User: How can a nanobody grip a largely helical surface where charged and polar side chains are mixed with nonpolar ones? The target is small ribosomal subunit protein bS16 from Enterobacterales.

Target: MVRIRLALYGTKKRPFYKMVVADSRFSRDGRFIEKLGHFNPVSKCQNSTLKLNLNRIEYWQGKGAQISKRSQKLIKLFNKKEDTV

Starting nanobody: EVQLVESGGGVVQPGGSLRLSCVASRIKFERVSMAWYRQTPGNQRDWLATIFSSGSIDYADSVKGRFTVSRDNAKNTVYLQMNSLRPEDTALYYCRDLKYLYWGQGTLVTVSS

Structure prediction before any mutation:
Amino acid sequence: MVRIRLALYGTKKRPFYKMVVADSRFSRDGRFIEKLGHFNPVSKCQNSTLKLNLNRIEYWQGKGAQISKRSQKLIKLFNKKEDTV
Amino acid sequence: EVQLVESGGGVVQPGGSLRLSCVASRIKFERVSMAWYRQTPGNQRDWLATIFSSGSIDYADSVKGRFTVSRDNAKNTVYLQMNSLRPEDTALYYCRDLKYLYWGQGTLVTVSS
Repeated sequence: MVRIRLALYGTKKRPFYKMVVADSRFSRDGRFIEKLGHFNPVSKCQNSTLKLNLNRIEYWQGKGAQISKRSQKLIKLFNKKEDTV
Repeated sequence: EVQLVESGGGVVQPGGSLRLSCVASRIKFERVSMAWYRQTPGNQRDWLATIFSSGSIDYADSVKGRFTVSRDNAKNTVYLQMNSLRPEDTALYYCRDLKYLYWGQGTLVTVSS
């Protein structure tokens, strides 16, 4: 089963997250299949820097990928911002 | 904001057919991919089928050959045609938009003799 989730990266001083899709059924090789974007919650310029590849997120969702609760919140936030343009 | 309303559920005999509809409002429907799920009591929602905004379609293996998804962008509606229904298809059926991640309230399908 594939799952869209956040993975913590960075250092203690500057943590950030990648949004990734991973297939939990492939335990040995299944860290993640594809990077879907990133989220930097500690950005001083805009409160946060959020960049997502919506086309790839939609693709994996359409294949039945589950989405973690935190990933869902970020996707909703990003889509609302894009719609106000 | 986005509102999804499923309809078309009901009671049907095994081997029968039923068509579900899901009407979306407050959304640019033609730019949004839509999916169907179902849920039995005590279980998580199972993905069944997706129709992408491009028109591409994918099905879960459990329903391939029996279920068909389609869309009518002029009516902001996605359909699920269910054929050769079995008692195990009894469930609450949901549609979902894959952009804003809203769910409908669901429509109940009961397959029983």

Model: It must cover the nonpolar groups while finding partners for any polar groups it takes away from water. The structures and outcomes here all come from computation, not measurement. Numbering runs sequentially along each chain, without an antibody scheme, and each trial is compared with the best design so far.

User: What does L101H do in CDR3, where the binder's Leu101 rests against target Ile67, Gln72, Ile75 and Lys76?

Model: It is predicted to be severely damaging. No reliable bound arrangement emerges, possibly because a flat, polar ring suits the target's isoleucines poorly.

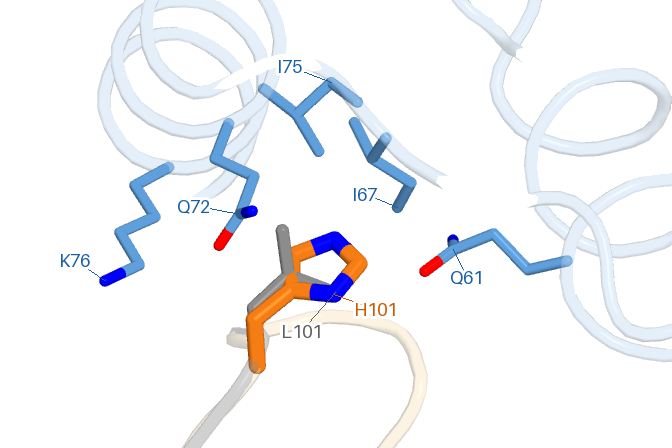
L101H is overlaid on the earlier pose near Ile67, Gln72, Ile75 and Lys76, with the old side chain gray, the new one orange and target residues blue. Throughout, dashed lines are the polar contacts of just the one model drawn; a bond that most other predictions lack is treated as absent in the text.

User: Also in CDR3, Leu98 touches target Gln61 and makes a backbone hydrogen bond to it. What about L98R?

Model: This is predicted to impair binding greatly. The nanobody's placement becomes uncertain, suggesting that a long, charged side chain is hard to accommodate.

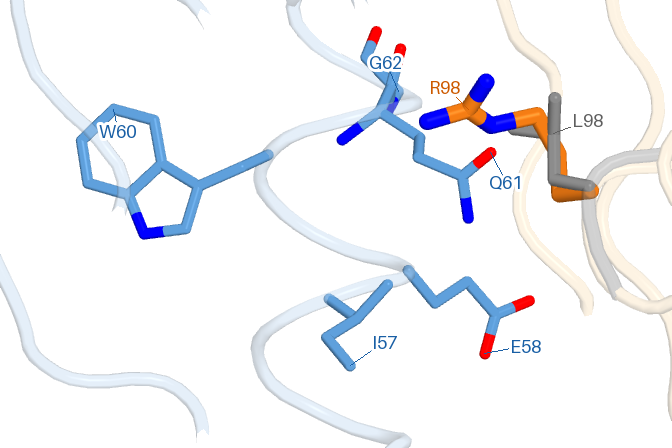
L98R is overlaid on the earlier pose near target Glu58, Trp60 and Gln61.

User: And L98E, putting an acid beside target Gln61?

Model: It too is predicted to be very damaging, leaving no dependable pose. Since both charges fare badly, leucine's nonpolar character or shape probably matters.

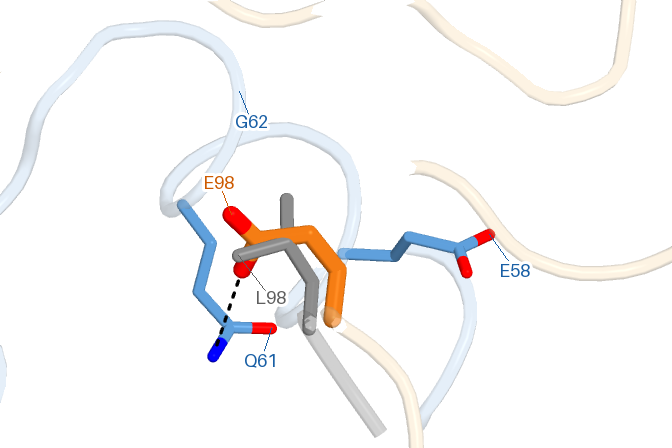
L98E is shown with target Glu58, Gln61 and Gly62.

User: The binder's Asp58, in CDR2, forms a salt bridge with target Lys63. What happens with D58R?

Model: The reversal is predicted to be tolerated, without gain, so aspartate stays. Arginine only grazes target Gly62. Elsewhere, binder Arg96 nears the like-charged target Lys76, and binder Lys99 loses its packing against target Asn79. The salt bridge appears dispensable.

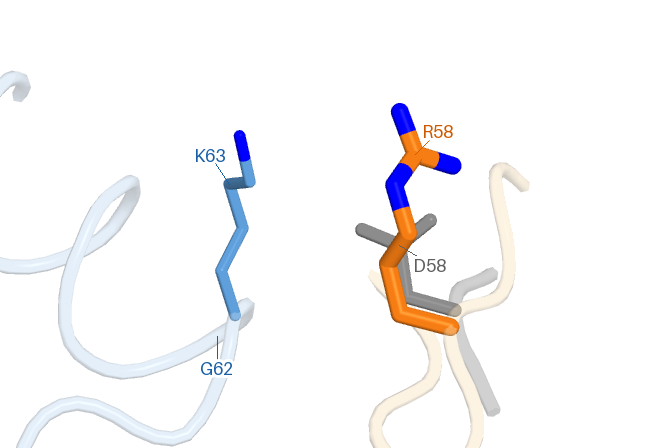
D58R is shown with target Gly62 and Lys63.

User: Ser33 in CDR1 hydrogen-bonds to target Glu58 through both backbone and side chain. How does S33H fare?

Model: It is predicted to impair binding. Histidine still touches the glutamate, but both bonds disappear, probably because the ring cannot reproduce the close approach of a small hydroxyl.

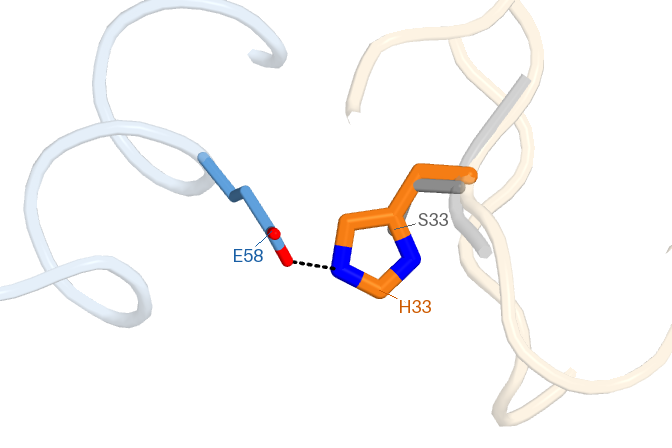
S33H appears beside target Glu58.

User: Lys99 in CDR3 lies against target Asn79 and makes a backbone hydrogen bond to it. What about K99I?

Model: The substitution is predicted to be damaging. Isoleucine keeps the backbone bond but leans on target Glu58 instead, where a nonpolar group may shield the acid from water without offering it a partner.

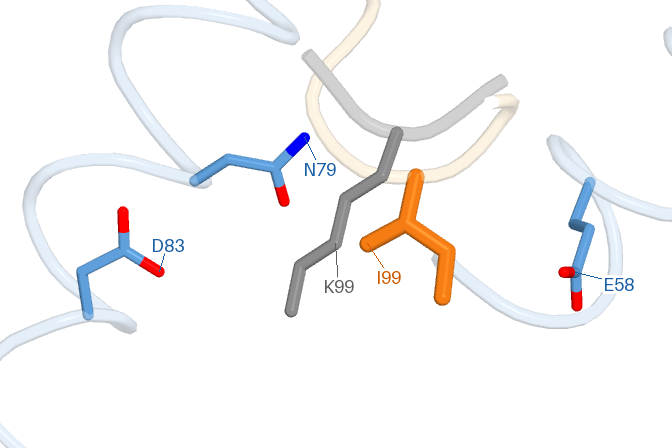
K99I is shown with target Glu58, Asn79 and Asp83.

User: What if L98Y replaces the leucine against target Gln61 with an aromatic residue?

Model: Tyrosine is predicted to impair binding severely, and the complex has no trustworthy pose. Even an uncharged replacement fares badly, which points to a need for leucine's size and shape.

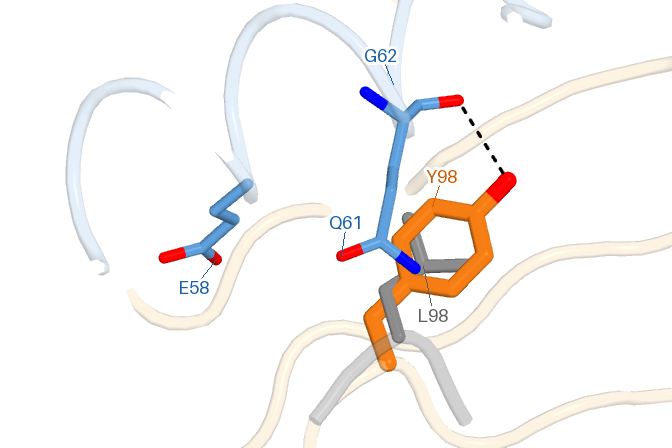
L98Y is shown with target Glu58, Gln61 and Gly62.

User: And L101W, where leucine meets target Ile67, Ile75 and their neighbors?

Model: This is predicted to be highly damaging. The contacts cannot be assigned reliably, but the broad indole may not fit the space that leucine fills.

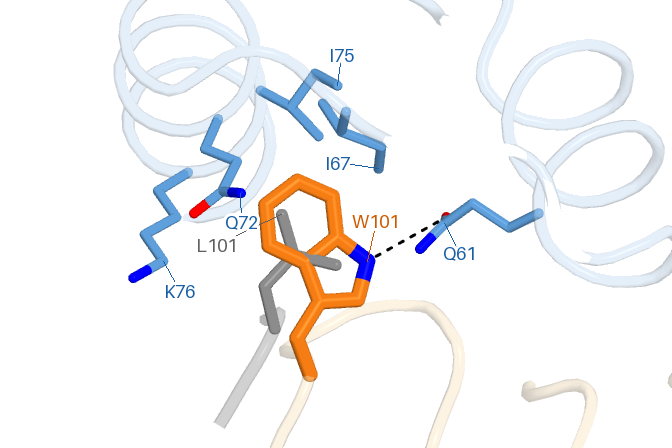
L101W appears with target Ile67, Gln72, Ile75 and Lys76.

User: Ser53 in CDR2 only brushes target Glu58. What does S53H do?

Model: It is predicted to be tolerated, with no advantage, and is not kept. Histidine makes the same glancing contact, so this position probably contributes little.

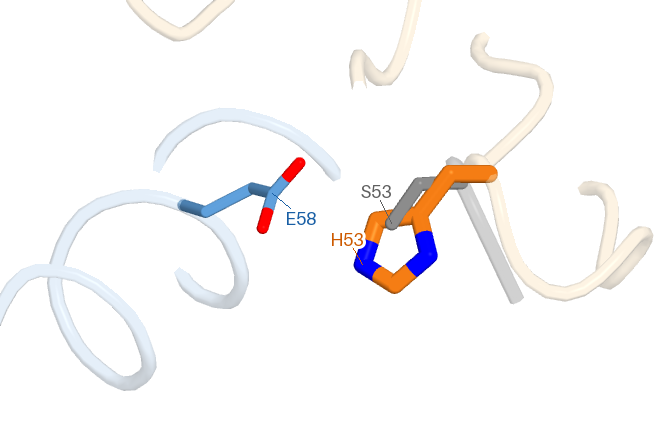
S53H is shown with target Glu58.

User: What about D58S, removing the binder's acid that pairs with target Lys63?

Model: Serine is predicted to improve binding, making this the best design so far, and D58S is carried forward. A hydrogen bond to the lysine replaces the salt bridge. A small, neutral hydroxyl may cost less to withdraw from water than aspartate, while keeping a contact that arginine loses.

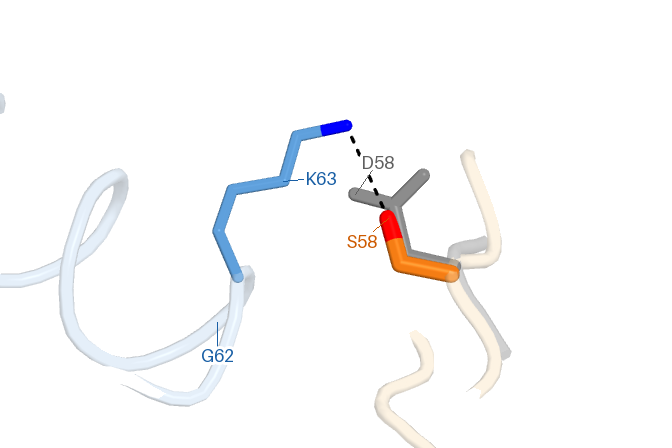
D58S is shown with target Gly62 and Lys63.

User: On that background, how does L101I affect the contact with target Ile67, Gln72, Ile75 and Lys76?

Model: It is predicted to be tolerated but no better, so leucine remains. Isoleucine touches all of these except Ile67, while binder Arg96 switches its hydrogen bond from target Gln72 to Gln61. Given the histidine and tryptophan results, the patch seems to prefer a medium-sized aliphatic side chain.

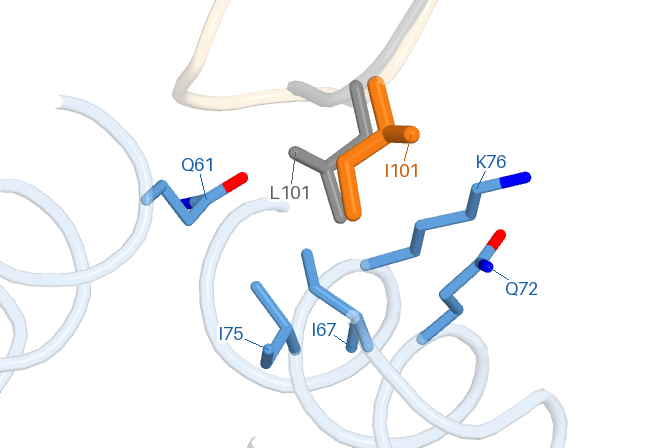
L101I appears with target Gln61, Ile67, Gln72, Ile75 and Lys76.

User: What happens with S33E, at the serine hydrogen-bonded to target Glu58?

Model: Glutamate is predicted to be damaging. The bonds are lost, and two acids now sit close together and probably repel. Binder Lys99 also gains a contact with target Glu58, apparently without making up the loss.

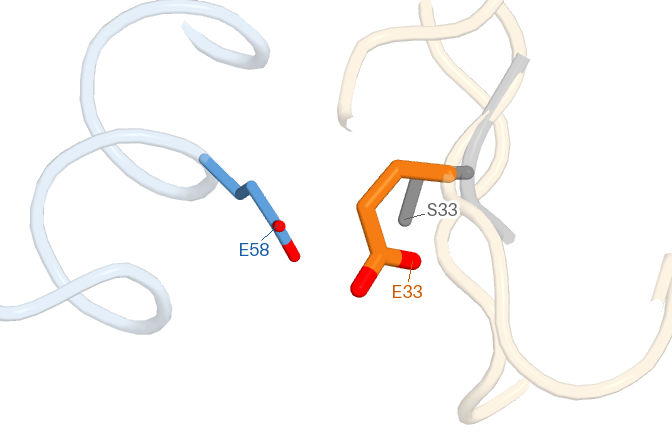
S33E appears beside target Glu58.

User: In the best design so far, Phe52 of CDR2 lies against target Gly62. What about F52S?

Model: It is predicted to impair binding greatly. Serine finds no lasting contact, and hydrogen bonds vanish from binder Thr50 to the target's Gly62 backbone, from binder Ser58 to target Lys63, and from the binder's Leu98 backbone to target Gln61. Glycine leaves the helix backbone exposed, so a ring lying there may steady the surrounding interface.

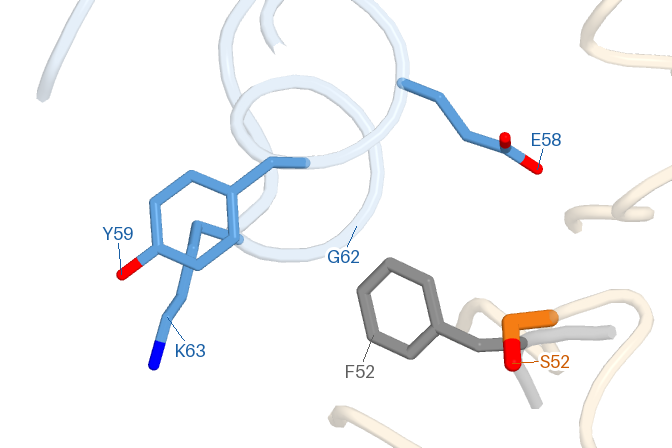
F52S is shown with target Glu58, Tyr59, Gly62 and Lys63.

User: Tyr100 in CDR3 touches target Asn79 and Asp83, hydrogen-bonding to the latter. How does Y100K fare?

Model: This substitution is predicted to be damaging. Lysine forms a salt bridge with target Asp83, but the tyrosine's packing is gone, and binder Lys99 no longer rests against target Asn79. The charge pair is probably worth less than the ring's fit.

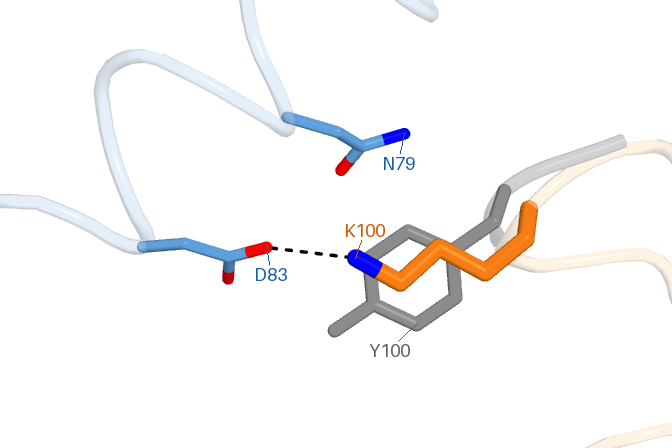
Y100K is shown with target Asn79 and Asp83.

User: And F52L, exchanging the ring over target Gly62 for an aliphatic group?

Model: Leucine is predicted to be severely damaging. It contacts target Glu58 instead, and binder Ser58 loses its bond to target Lys63. Being nonpolar seems insufficient here, with the flat aromatic face the likelier requirement.

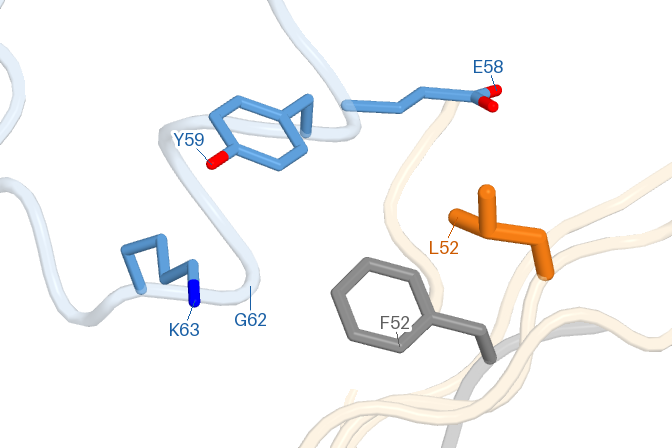
F52L is shown with target Glu58, Tyr59, Gly62 and Lys63.

User: What does K99R do at the lysine that contacts target Asn79?

Model: It is predicted to be advantageous, and joins D58S in the best design so far. Arginine keeps the backbone bond to target Asn79, and also touches the target's Leu54, hydrogen-bonds to its Asn55 and forms a salt bridge with its Glu58. The broad guanidinium group can engage several partners, as isoleucine cannot. That probably outweighs the contacts lost between binder Tyr100 and target Asp83, and between binder Leu101 and target Lys76.

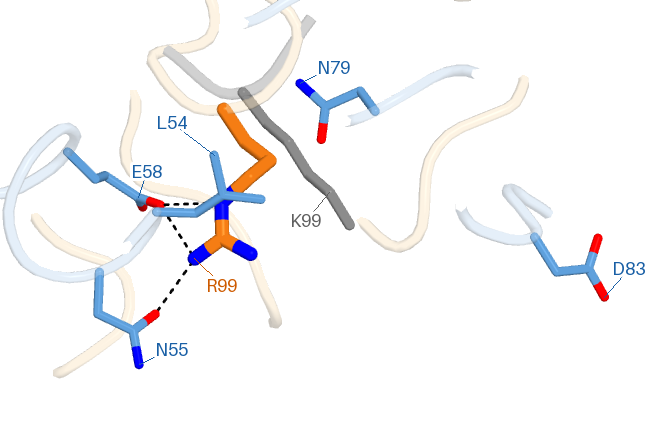
K99R appears with target Leu54, Asn55, Glu58 and Asn79.

User: Ile27 in CDR1 has no consistent contact with the target. What about I27L?

Model: It is predicted to be tolerated, changing little, and is not adopted. Leucine makes no persistent contact either, which likely explains the result.

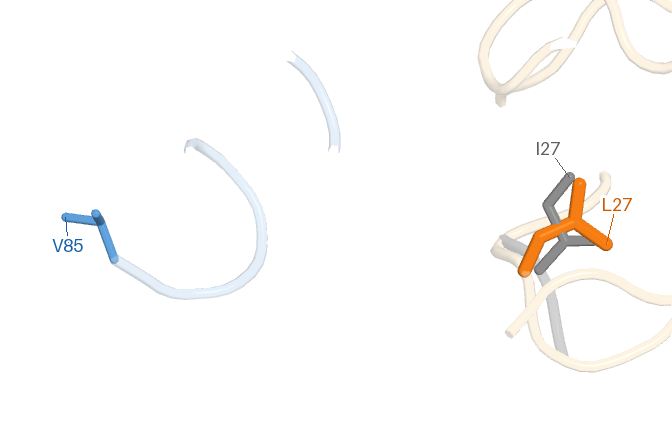
I27L is shown with target Val85.

User: Which design is best overall?

Model: The one carrying D58S and K99R, which together are predicted to improve binding greatly over the start. Confidence in its modelled interface is moderate.

Final nanobody: EVQLVESGGGVVQPGGSLRLSCVASRIKFERVSMAWYRQTPGNQRDWLATIFSSGSISYADSVKGRFTVSRDNAKNTVYLQMNSLRPEDTALYYCRDLRYLYWGQGTLVTVSS

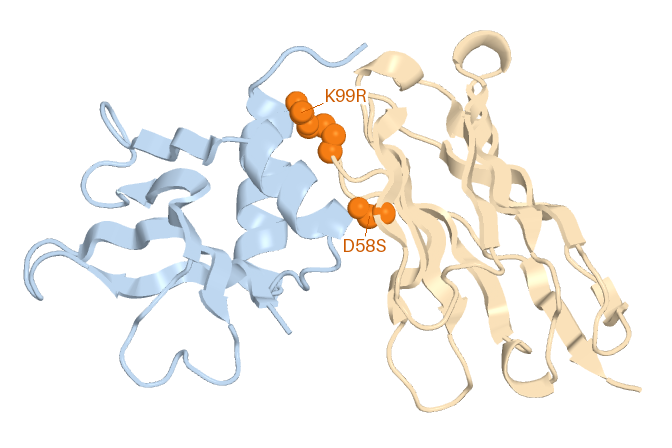
The final complex shows the target in pale blue and the binder in pale orange, with the side chains changed by D58S and K99R as orange spheres.

User: What does this target want from a binder?

Model: The predictions favor closely fitted nonpolar side chains at three binder positions: phenylalanine at 52 over target Gly62 and Tyr59, leucine at 98 against target Gln61, and leucine or isoleucine at 101 beside target Ile75. Around these, they favor serine at 33 and arginine at 99 to engage target Glu58, serine at 58 to bond with target Lys63, and tyrosine at 100 against target Asn79. Binder Trp47, Thr50 and Arg96 also make contacts, though no trial varies them.

The predictions argue against charge or an aromatic ring at binder position 98, histidine or tryptophan at 101, bulk or an acid at 33, isoleucine at 99, and losing the ring at 52 or 100. They favor a side chain whose shape fits its surroundings over one that merely supplies the opposite charge.